The target is a NIPSNAP family protein from Gammaproteobacteria.

Target sequence: MIYEVRRYETMPGMMPALHELMANVAMPVFEKVGMRVVGAWEPLVGDYSNVLTYVLAWESMNERAEKWDIFFSHSDWKMGRREAVKKLGKPMVSREFHFFLNPTSYSPLQ

Starting binder sequence: MKFKESDFILRELSFEHGVAVLTDKKGNKYLLSFKVDEDGQPYYDEDVKLVFIDEVPKYLQPN

Predicted structure:
């Protein structure tokens, strides 16, 4: 599998709003589209930082491209994202990082 | 768009500045602009250009 790591740094105080969008809109749409979520995490300890990290698994970069296109076009996503933007009146996210990983031979996830 | 995202191993987006830094498999870094649609999603114009950079600009680096 190819693993896509997505790291979202939020504007101050916006982690609850991002969690709500993820749990109530994004995760259900991931399931409907057939996108494989490995996990989603927030910091446990540290002197920072409003960061959400989640990981997706892909069979290929073509699958990734096709499914992200479906996700971003999905009416549930568009409506939920638009509602969140309207409610907040300001951005939730300040920076995003996306990177890809191959498993090592010793990884329990392959 | 004129580039394949699969050619890059790292993508860094700054919503404050509307710019992204892409890093390829050789470690080369490229700067490009992005826009945000009415739903808050980033997108690239069809004619977006990648500008080679030596390092991430200071204004994009964490403090």
């Amino acid at each position: 599998m190819i693993y896509e790591v997505r790291r979202y740094e939020t504007m101050p105080g916006m982690m609850p709003a991002l969690h709500e969008l993820m749990a109530n809109v994004a995760m259900p749409v991931f399931e409907k589209v057939g996108m494989r979520v490995v996990g989603a995490w927030e910091p446990l300890v540290g002197d920072y930082s409003n960061v959400l990290t989640y990981v997706l698994a892909w069979e290929s970069m073509n699958e990734r491209a096709e499914k992200w296109d479906i996700f971003f076009s999905h009416s549930d996503w568009k409506m939920g994202r638009r509602e969140a933007v309207k409610k907040l009146g300001k951005p939730m996210v300040s920076r995003e990082f996306h990177f890809f990983l191959n498993p090592t031979s010793y990884s329990p996830l392959q | 768009m004129k580039f394949k995202e699969s050619d890059f191993i790292l993508r860094e987006l700054s919503f404050e500045h509307g710019v992204a830094v892409l890093t390829d498999k050789k470690g080369n870094k490229y700067l490009l602009s992005f826009k945000v649609d009415e739903d808050g999603q980033p997108y690239y114009d069809e004619d977006v250009k990648l500008v080679f950079i030596d390092e991430v600009p200071k204004y994009l680096q964490p403090n």

Every structure and every change in binding described here comes from a computational model that scores predicted interfaces; nothing has been measured.

The parent is the best design so far, at first the starting binder. The first candidate carries p.Phe15Tyr. Phe15 sits in a loop after the binder's first strand, where its ring lies against the target's Val93, Ser94 and Glu96 and its backbone pairs with that of Ser94. The mutation is expected to enhance affinity, and the candidate becomes the parent. Tyr15 keeps all of these contacts and adds a hydrogen bond to the target's Glu96. The added hydroxyl, the only chemical difference between the two side chains, is the likely reason.

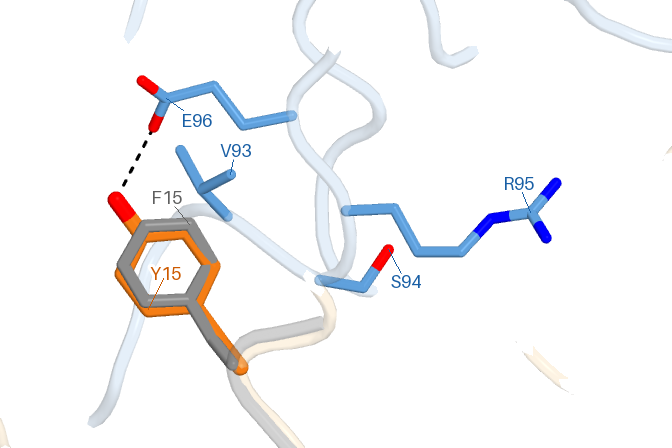
Close-up of p.Phe15Tyr, with the old side chain in gray, the new one in orange and the target's Val93, Ser94, Arg95 and Glu96 in blue. Throughout, dashed lines are the polar contacts of just the one model drawn; the description keeps to bonds found in a majority of the models.

The next candidate carries p.Arg11Asn, in the binder's first strand. Arg11 pairs through its backbone with the target's His98, rests on His98 and Phe100, and lies close to the target's Arg64, a like charge. The mutation is predicted to diminish binding, and the parent stays. Asn11 keeps the backbone pairing and its side chain bonds to the backbone of His98, but the packing on Phe100 is gone. The shorter side chain probably gives up more surface than relief from the like charge returns.

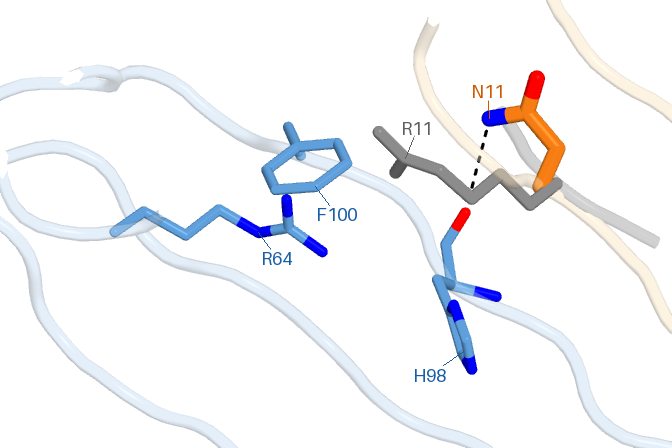
Close-up of p.Arg11Asn beside the target's Arg64, His98 and Phe100.

In another candidate, the mutation is p.Asp39Gln. Asp39, in a binder loop, forms a salt bridge with the target's Arg82, lies against it, and bonds through its backbone to Arg81. The change is predicted to be severely damaging, so the parent is kept. The model finds no reliable placement for this candidate, and no new contacts can be read. Glutamine is neutral yet still polar, so it can neither form the salt bridge nor offer much apolar surface, which may be why it fits poorly.

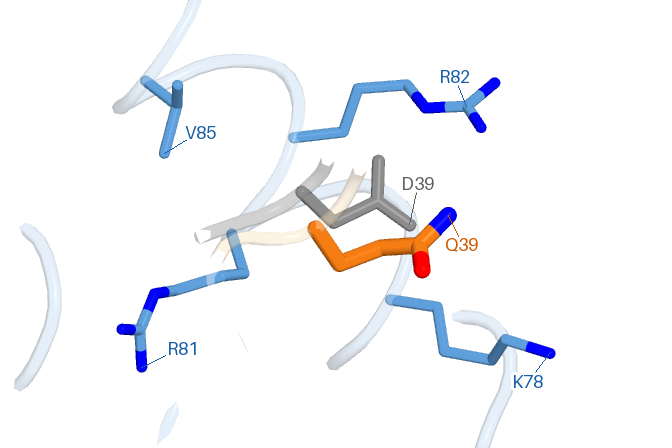
Close-up of p.Asp39Gln with the target's Lys78, Arg81, Arg82 and Val85.

Two mutations come together in the next candidate, p.Leu10Ser+p.Gln41Gly. Leu10, in the first strand, covers the target's Phe99; Gln41, in the fifth, lies on Phe72 and hydrogen-bonds to Arg81. The pair scores far below the parent, which remains in place. Again the predicted complex is too uncertain to show what replaces the old contacts. Both new residues are smaller, and Ser10 is also polar where leucine met an aromatic ring, so lost packing is a plausible cause. The two effects cannot be separated.

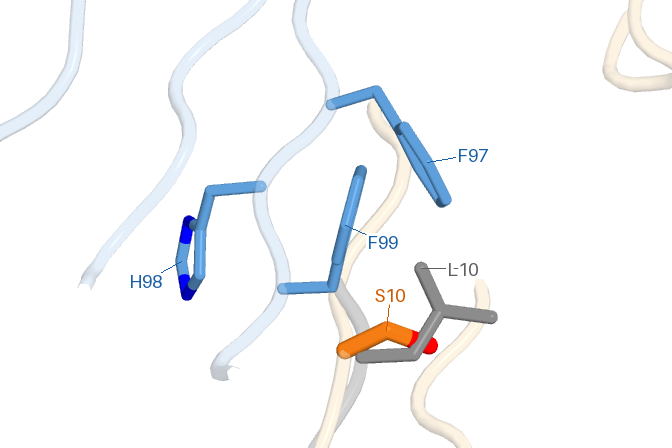
Close-up of p.Leu10Ser with the target's Phe97, His98 and Phe99.

The candidate p.Glu12Ala+p.Leu13Ser changes two neighbors in the first strand. Glu12 lies on the target's Phe97, while Leu13 pairs backbone to backbone with Glu96. Together the mutations are expected to reduce affinity, and the parent is unchanged. Ala12 still touches Phe97 and Ser13 still pairs with Glu96, but nearby Leu10 moves from Phe99 to His98, and Ser6 leaves the target's Met61. Losing the apolar bulk of Leu13 may contribute, though the pair does not show which mutation matters.

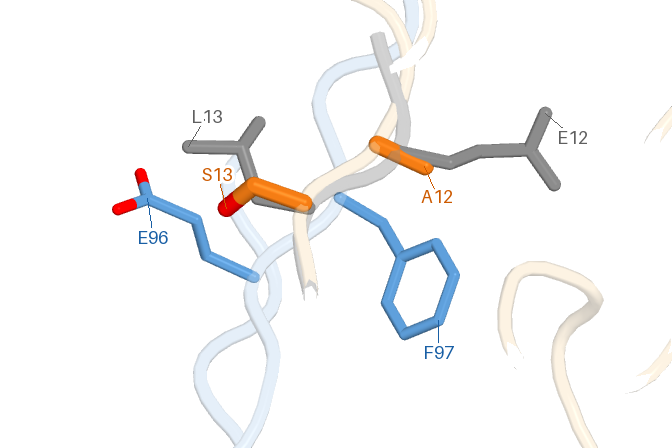
Close-up of p.Glu12Ala and p.Leu13Ser with the target's Glu96 and Phe97.

Next comes p.Arg11Asn+p.Glu12Ala. In the parent, Arg11 pairs with the target's His98, touches Phe100 and sits near Arg64; Glu12 lies on Phe97. This combination is predicted to boost binding and becomes the parent. Asn11 bonds to the backbone of His98 through its side chain as well as its backbone, Ala12 stays on Phe97, and Ile9 now reaches both Met61 and Phe100. Since p.Arg11Asn alone scores below the same parent, p.Glu12Ala improves the Asn11 version. A small apolar residue probably suits the phenylalanine better than a charged one.

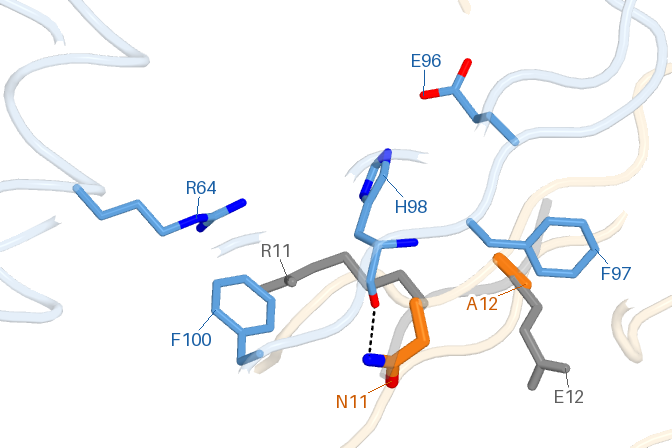
Close-up of p.Arg11Asn and p.Glu12Ala with the target's Arg64, Glu96, Phe97, His98 and Phe100.

The following candidate combines p.Asp39Leu+p.Leu50Pro. Asp39 lies on the target's Arg82 and forms a salt bridge with it; Leu50, in another loop, has no steady contact with the target. The pair scores above the parent and replaces it. Leu39 spreads over Lys78 and Arg82 and bonds through its backbone to Arg81, while the neighboring Glu38 takes up a salt bridge with Arg82 and Gln41 bonds to Trp77. Leucine may gain from the carbon-rich stretches of the lysine and arginine side chains, but a share for Pro50 cannot be excluded.

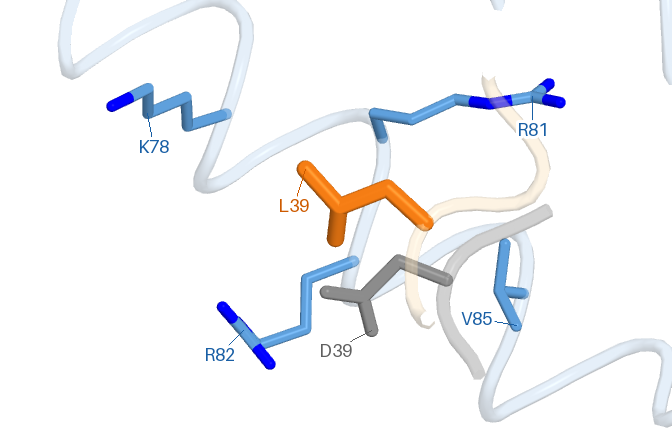
Close-up of p.Asp39Leu with the target's Lys78, Arg81, Arg82 and Val85.

Now p.Leu10Ser returns with a different partner, as p.Leu10Ser+p.Lys58Ile. In this parent, Leu10 lies on the target's His98 and bonds to it through its backbone; Lys58, in a loop, grazes Arg95. Binding is predicted to diminish sharply, and the parent holds. Ser10 sits against Phe99 without the backbone bond to His98, Ile9 loses Met61 and Phe100, and Ile58 has no steady contact. The small, polar serine probably covers this apolar surface poorly, though p.Lys58Ile may also play a part.

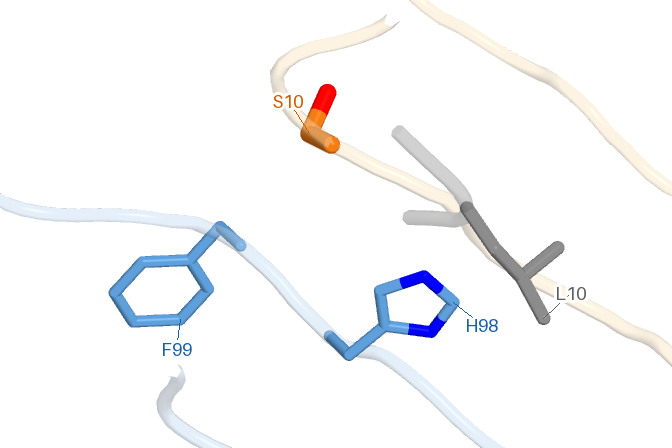
Close-up of p.Leu10Ser with the target's His98 and Phe99, the old binder laid onto the new pose.

The next mutation is p.Asn11Tyr. Asn11 pairs through its backbone with the target's His98 and uses its side chain for another hydrogen bond to the His98 backbone. The candidate scores below the parent, which is retained. Tyr11 preserves the strand pairing but not the side-chain bond, and Asn63 loses its hydrogen bond to the target's Arg95. The large aromatic ring gains no listed packing of its own, so its size probably brings no return here.

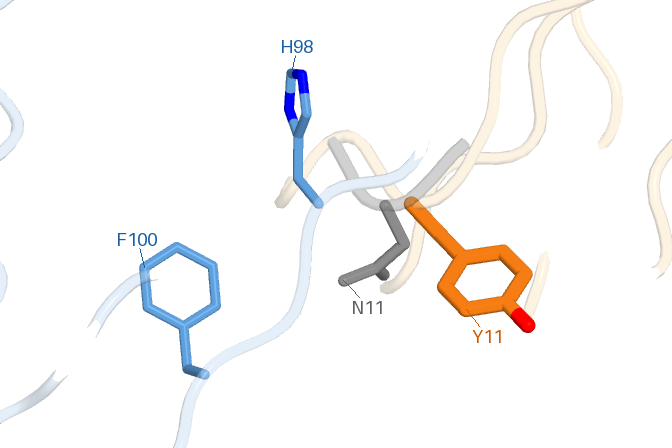
Close-up of p.Asn11Tyr with the target's His98 and Phe100.

At the same position, p.Asn11Arg restores the starting residue, now beside Ala12 and Leu39. The asparagine it replaces holds the backbone of the target's His98 through both its own backbone and its side chain. The mutation is predicted to be tolerated, with affinity essentially unchanged, and the parent stays. Arg11 retains both bonds and also reaches Phe100. That extra contact brings no visible gain, perhaps because placing a positive charge near the target's Arg64 offsets it.

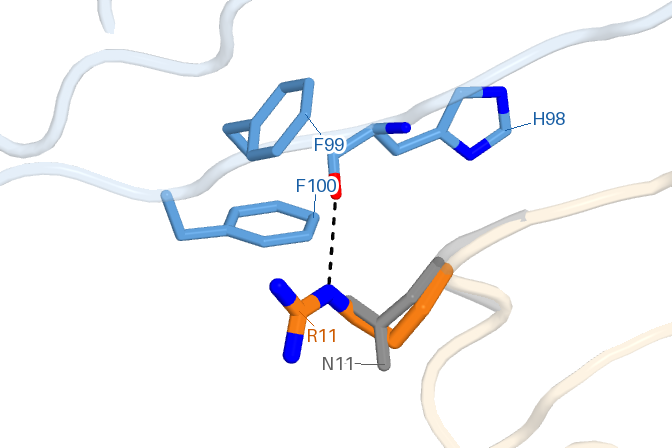
Close-up of p.Asn11Arg with the target's His98, Phe99 and Phe100.

The candidate p.Ile9Val+p.Leu13Glu alters two more first-strand residues. Ile9 rests on the target's Met61 and Phe100; Leu13 pairs with the backbone of Glu96 and lies against that residue. The pair is expected to reduce affinity greatly, leaving the parent as it was. No dependable pose emerges from which to read new contacts. Valine is only slightly smaller than isoleucine, whereas Glu13 would bring a negative charge toward the target's Glu96, so repulsion there is the likelier problem, although the two are untested apart.

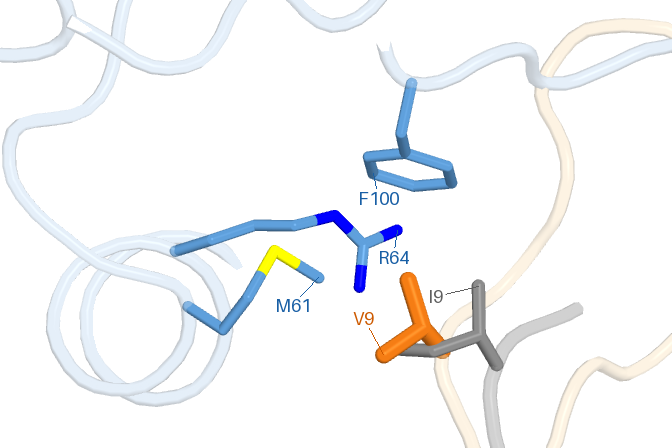
Close-up of p.Ile9Val with the target's Met61, Arg64 and Phe100, the variant laid onto the earlier design's pose.

Another double candidate is p.Glu16Met+p.Leu60Phe. Both residues lie in loops and make only marginal contact: Glu16 with the target's Ser94, Leu60 with Arg95 and Phe97. The combination is predicted to be badly damaging, and the parent is kept. Met16 still only brushes Ser94. Phe60 settles on Phe97, but Pro62 leaves that same residue and Asn63 loses its bond to Arg95. The bulkier ring at position 60 may crowd out the binder's tail, though p.Glu16Met could contribute.

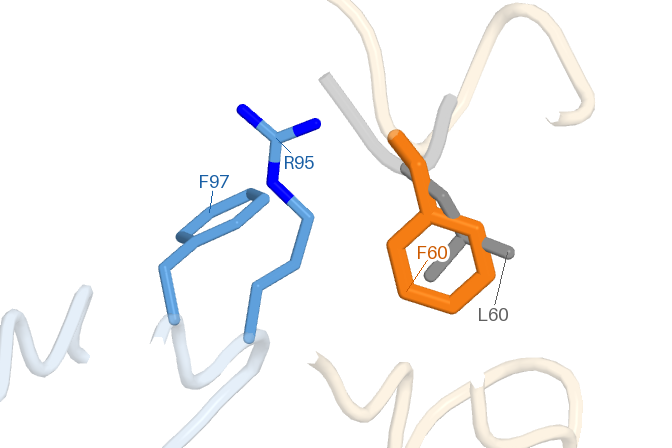
Close-up of p.Leu60Phe with the target's Arg95 and Phe97.

Position 11 changes again in p.Asn11Asp+p.Tyr59Asn. Asn11 bonds to the backbone of the target's His98 through backbone and side chain; Tyr59, in a loop near the binder's end, bonds to Arg95 through its backbone. This pair is predicted to diminish binding, so it is not carried forward. Asp11 keeps only the backbone pairing, while Asn59 keeps the bond to Arg95. Exchanging a neutral amide for a charged carboxylate probably costs the side-chain bond, but removing the tyrosine ring may matter too.

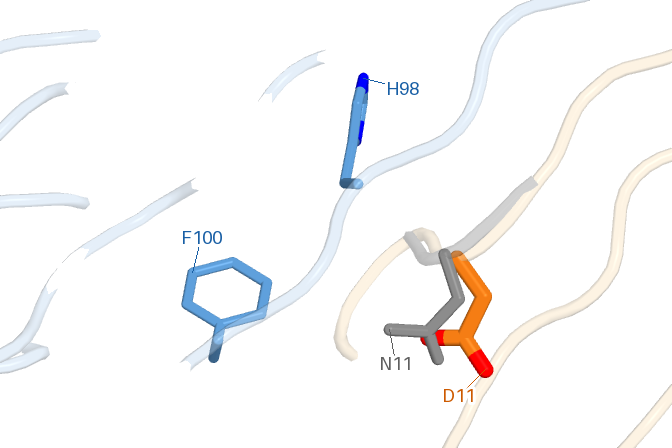
Close-up of p.Asn11Asp with the target's His98 and Phe100.

The next candidate has p.Asn63Ile at the binder's last residue, where Asn63 hydrogen-bonds to the target's Arg95. The mutation scores far below the parent, which does not change. The predicted placement is too unsure to reveal what Ile63 touches. An apolar side chain cannot replace asparagine's hydrogen bond, a reasonable explanation for some of the loss, if not clearly for all of it.

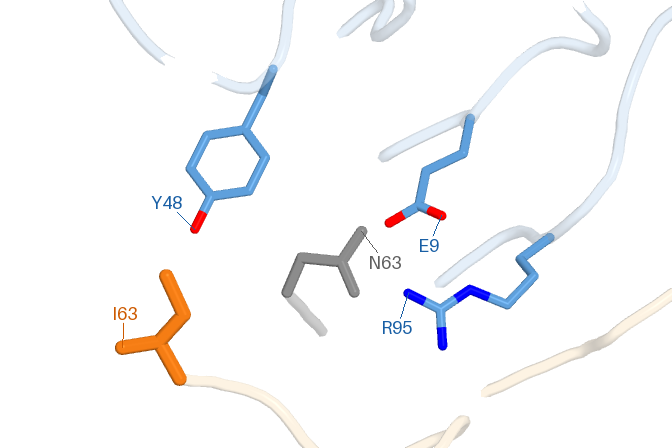
Close-up of p.Asn63Ile with the target's Glu9, Tyr48 and Arg95, the variant laid onto the earlier design's pose.

In p.Lys58Tyr, the residue replaced is a loop lysine that only grazes the target's Arg95. Predicted affinity is about the same, and the parent remains. Tyr58 has an equally marginal contact, while the salt bridge between Glu38 and the target's Arg82 disappears from the model. Position 58 probably lies too far out for its side chain to matter much; why losing the salt bridge carries no visible cost is unclear.

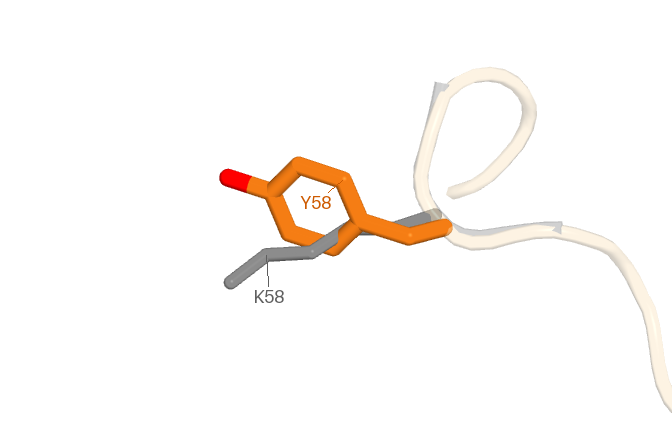
Close-up of p.Lys58Tyr, with no target residue near enough to be drawn.

The candidate p.Leu39His+p.Gln41Arg alters two contacts with the target's helices. Leu39 covers Lys78 and Arg82 and bonds through its backbone to Arg81; Gln41 lies on Phe72 and bonds to Trp77. The pair is predicted to be highly damaging, and the parent is retained. The model gives no trustworthy docked arrangement. Arg41 adds positive charge to a region already rich in it, and histidine is more polar than leucine; both probably hurt, in unknown proportion.

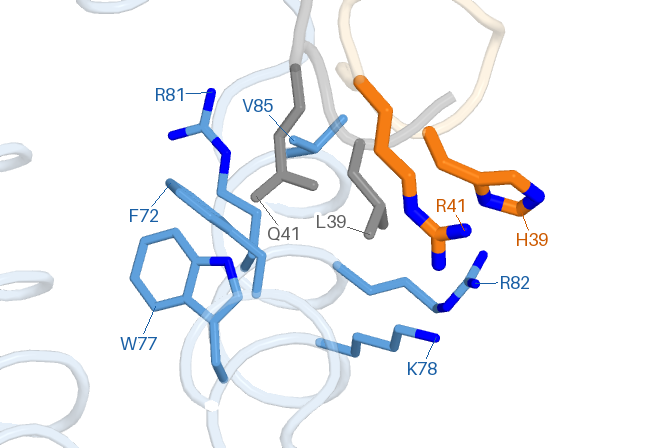
Close-up of p.Leu39His and p.Gln41Arg with the target's Phe72, Trp77, Lys78, Arg81, Arg82 and Val85, the variant laid onto the earlier design's pose.

Next is p.Leu13Ile+p.Glu38Arg. Leu13 pairs with the backbone of the target's Glu96 and packs against it, and Glu38 forms a salt bridge with Arg82. Together they are expected to reduce affinity by a large margin, so the parent stands. Once more the interface cannot be placed with confidence. Isoleucine is close to leucine in size and character, whereas Arg38 would set like charges against each other at Arg82, making it the likelier culprit, though not a proven one.

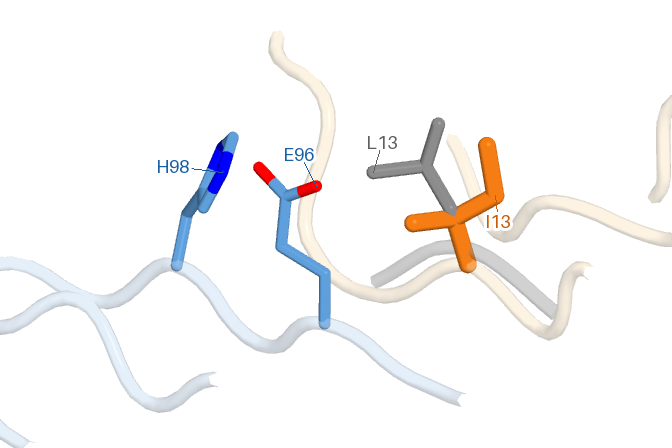
Close-up of p.Leu13Ile with the target's Glu96 and His98.

The mutation p.Ser14Asp falls at the end of the first strand, where Ser14 only skims the target's Ser94 and Arg95. It is predicted to be advantageous, and the candidate becomes the parent. Asp14 now lies against Arg95, and Pro62 gains contact with the target's Arg7. A negative charge beside an arginine is the probable benefit, although the model shows close packing rather than a defined salt bridge.

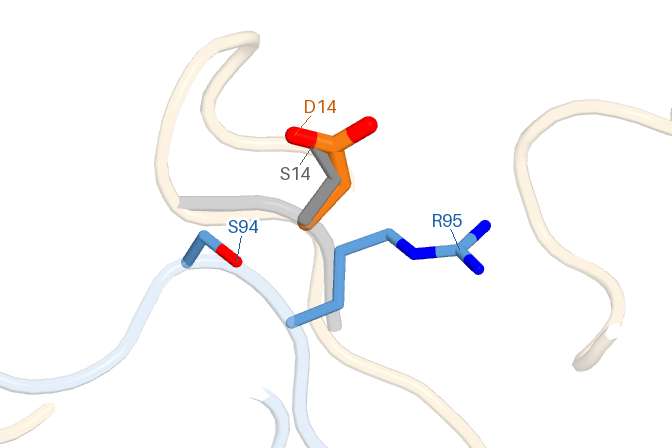
Close-up of p.Ser14Asp with the target's Ser94 and Arg95.

This candidate is the overall best, predicted to bind far more strongly than the starting design. It carries p.Phe15Tyr, p.Arg11Asn, p.Glu12Ala, p.Asp39Leu, p.Leu50Pro and p.Ser14Asp.

Final binder sequence: MKFKESDFILNALDYEHGVAVLTDKKGNKYLLSFKVDELGQPYYDEDVKPVFIDEVPKYLQPN

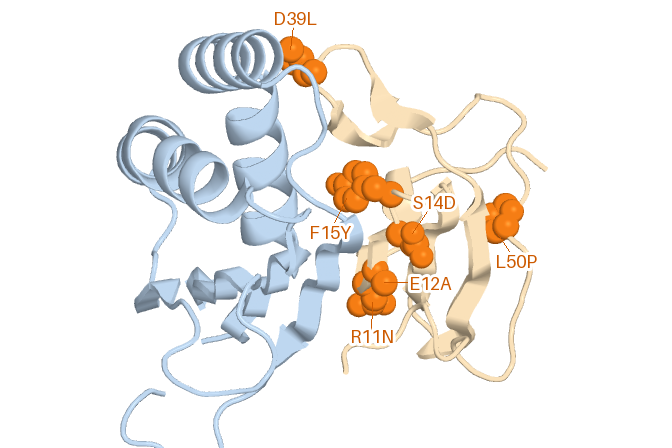
The whole final complex, with the target in pale blue, the binder in pale orange and the side chains that differ from the start as orange spheres.

For this target, the predictions favor a binder whose first strand, residues 9 to 15, pairs along the target's edge from Ser94 to Phe100. Position 10 appears to need an apolar side chain such as leucine: serine fails twice, each time with a partner mutation. Leucine is also the safest choice at 13, though every change there was paired. Position 11 accepts asparagine or arginine but not tyrosine, and aspartate looks poor. Position 12 favors small, apolar alanine over Phe97, 14 favors aspartate beside Arg95, and 15 favors tyrosine, which combines ring packing with a hydrogen bond.

Against the target's helices, leucine at 39 seems to suit Lys78 and Arg82, while glutamine there is strongly disfavored. Gln41 is worth keeping for Phe72 and Trp77, with the caution that its replacements were never tested alone. Near Arg81 and Arg82, added positive charge is best avoided, as both candidates that introduce it fare badly. Asn63 also merits keeping, even though its bond to Arg95 is not among the final contacts, whereas position 58 tolerates tyrosine.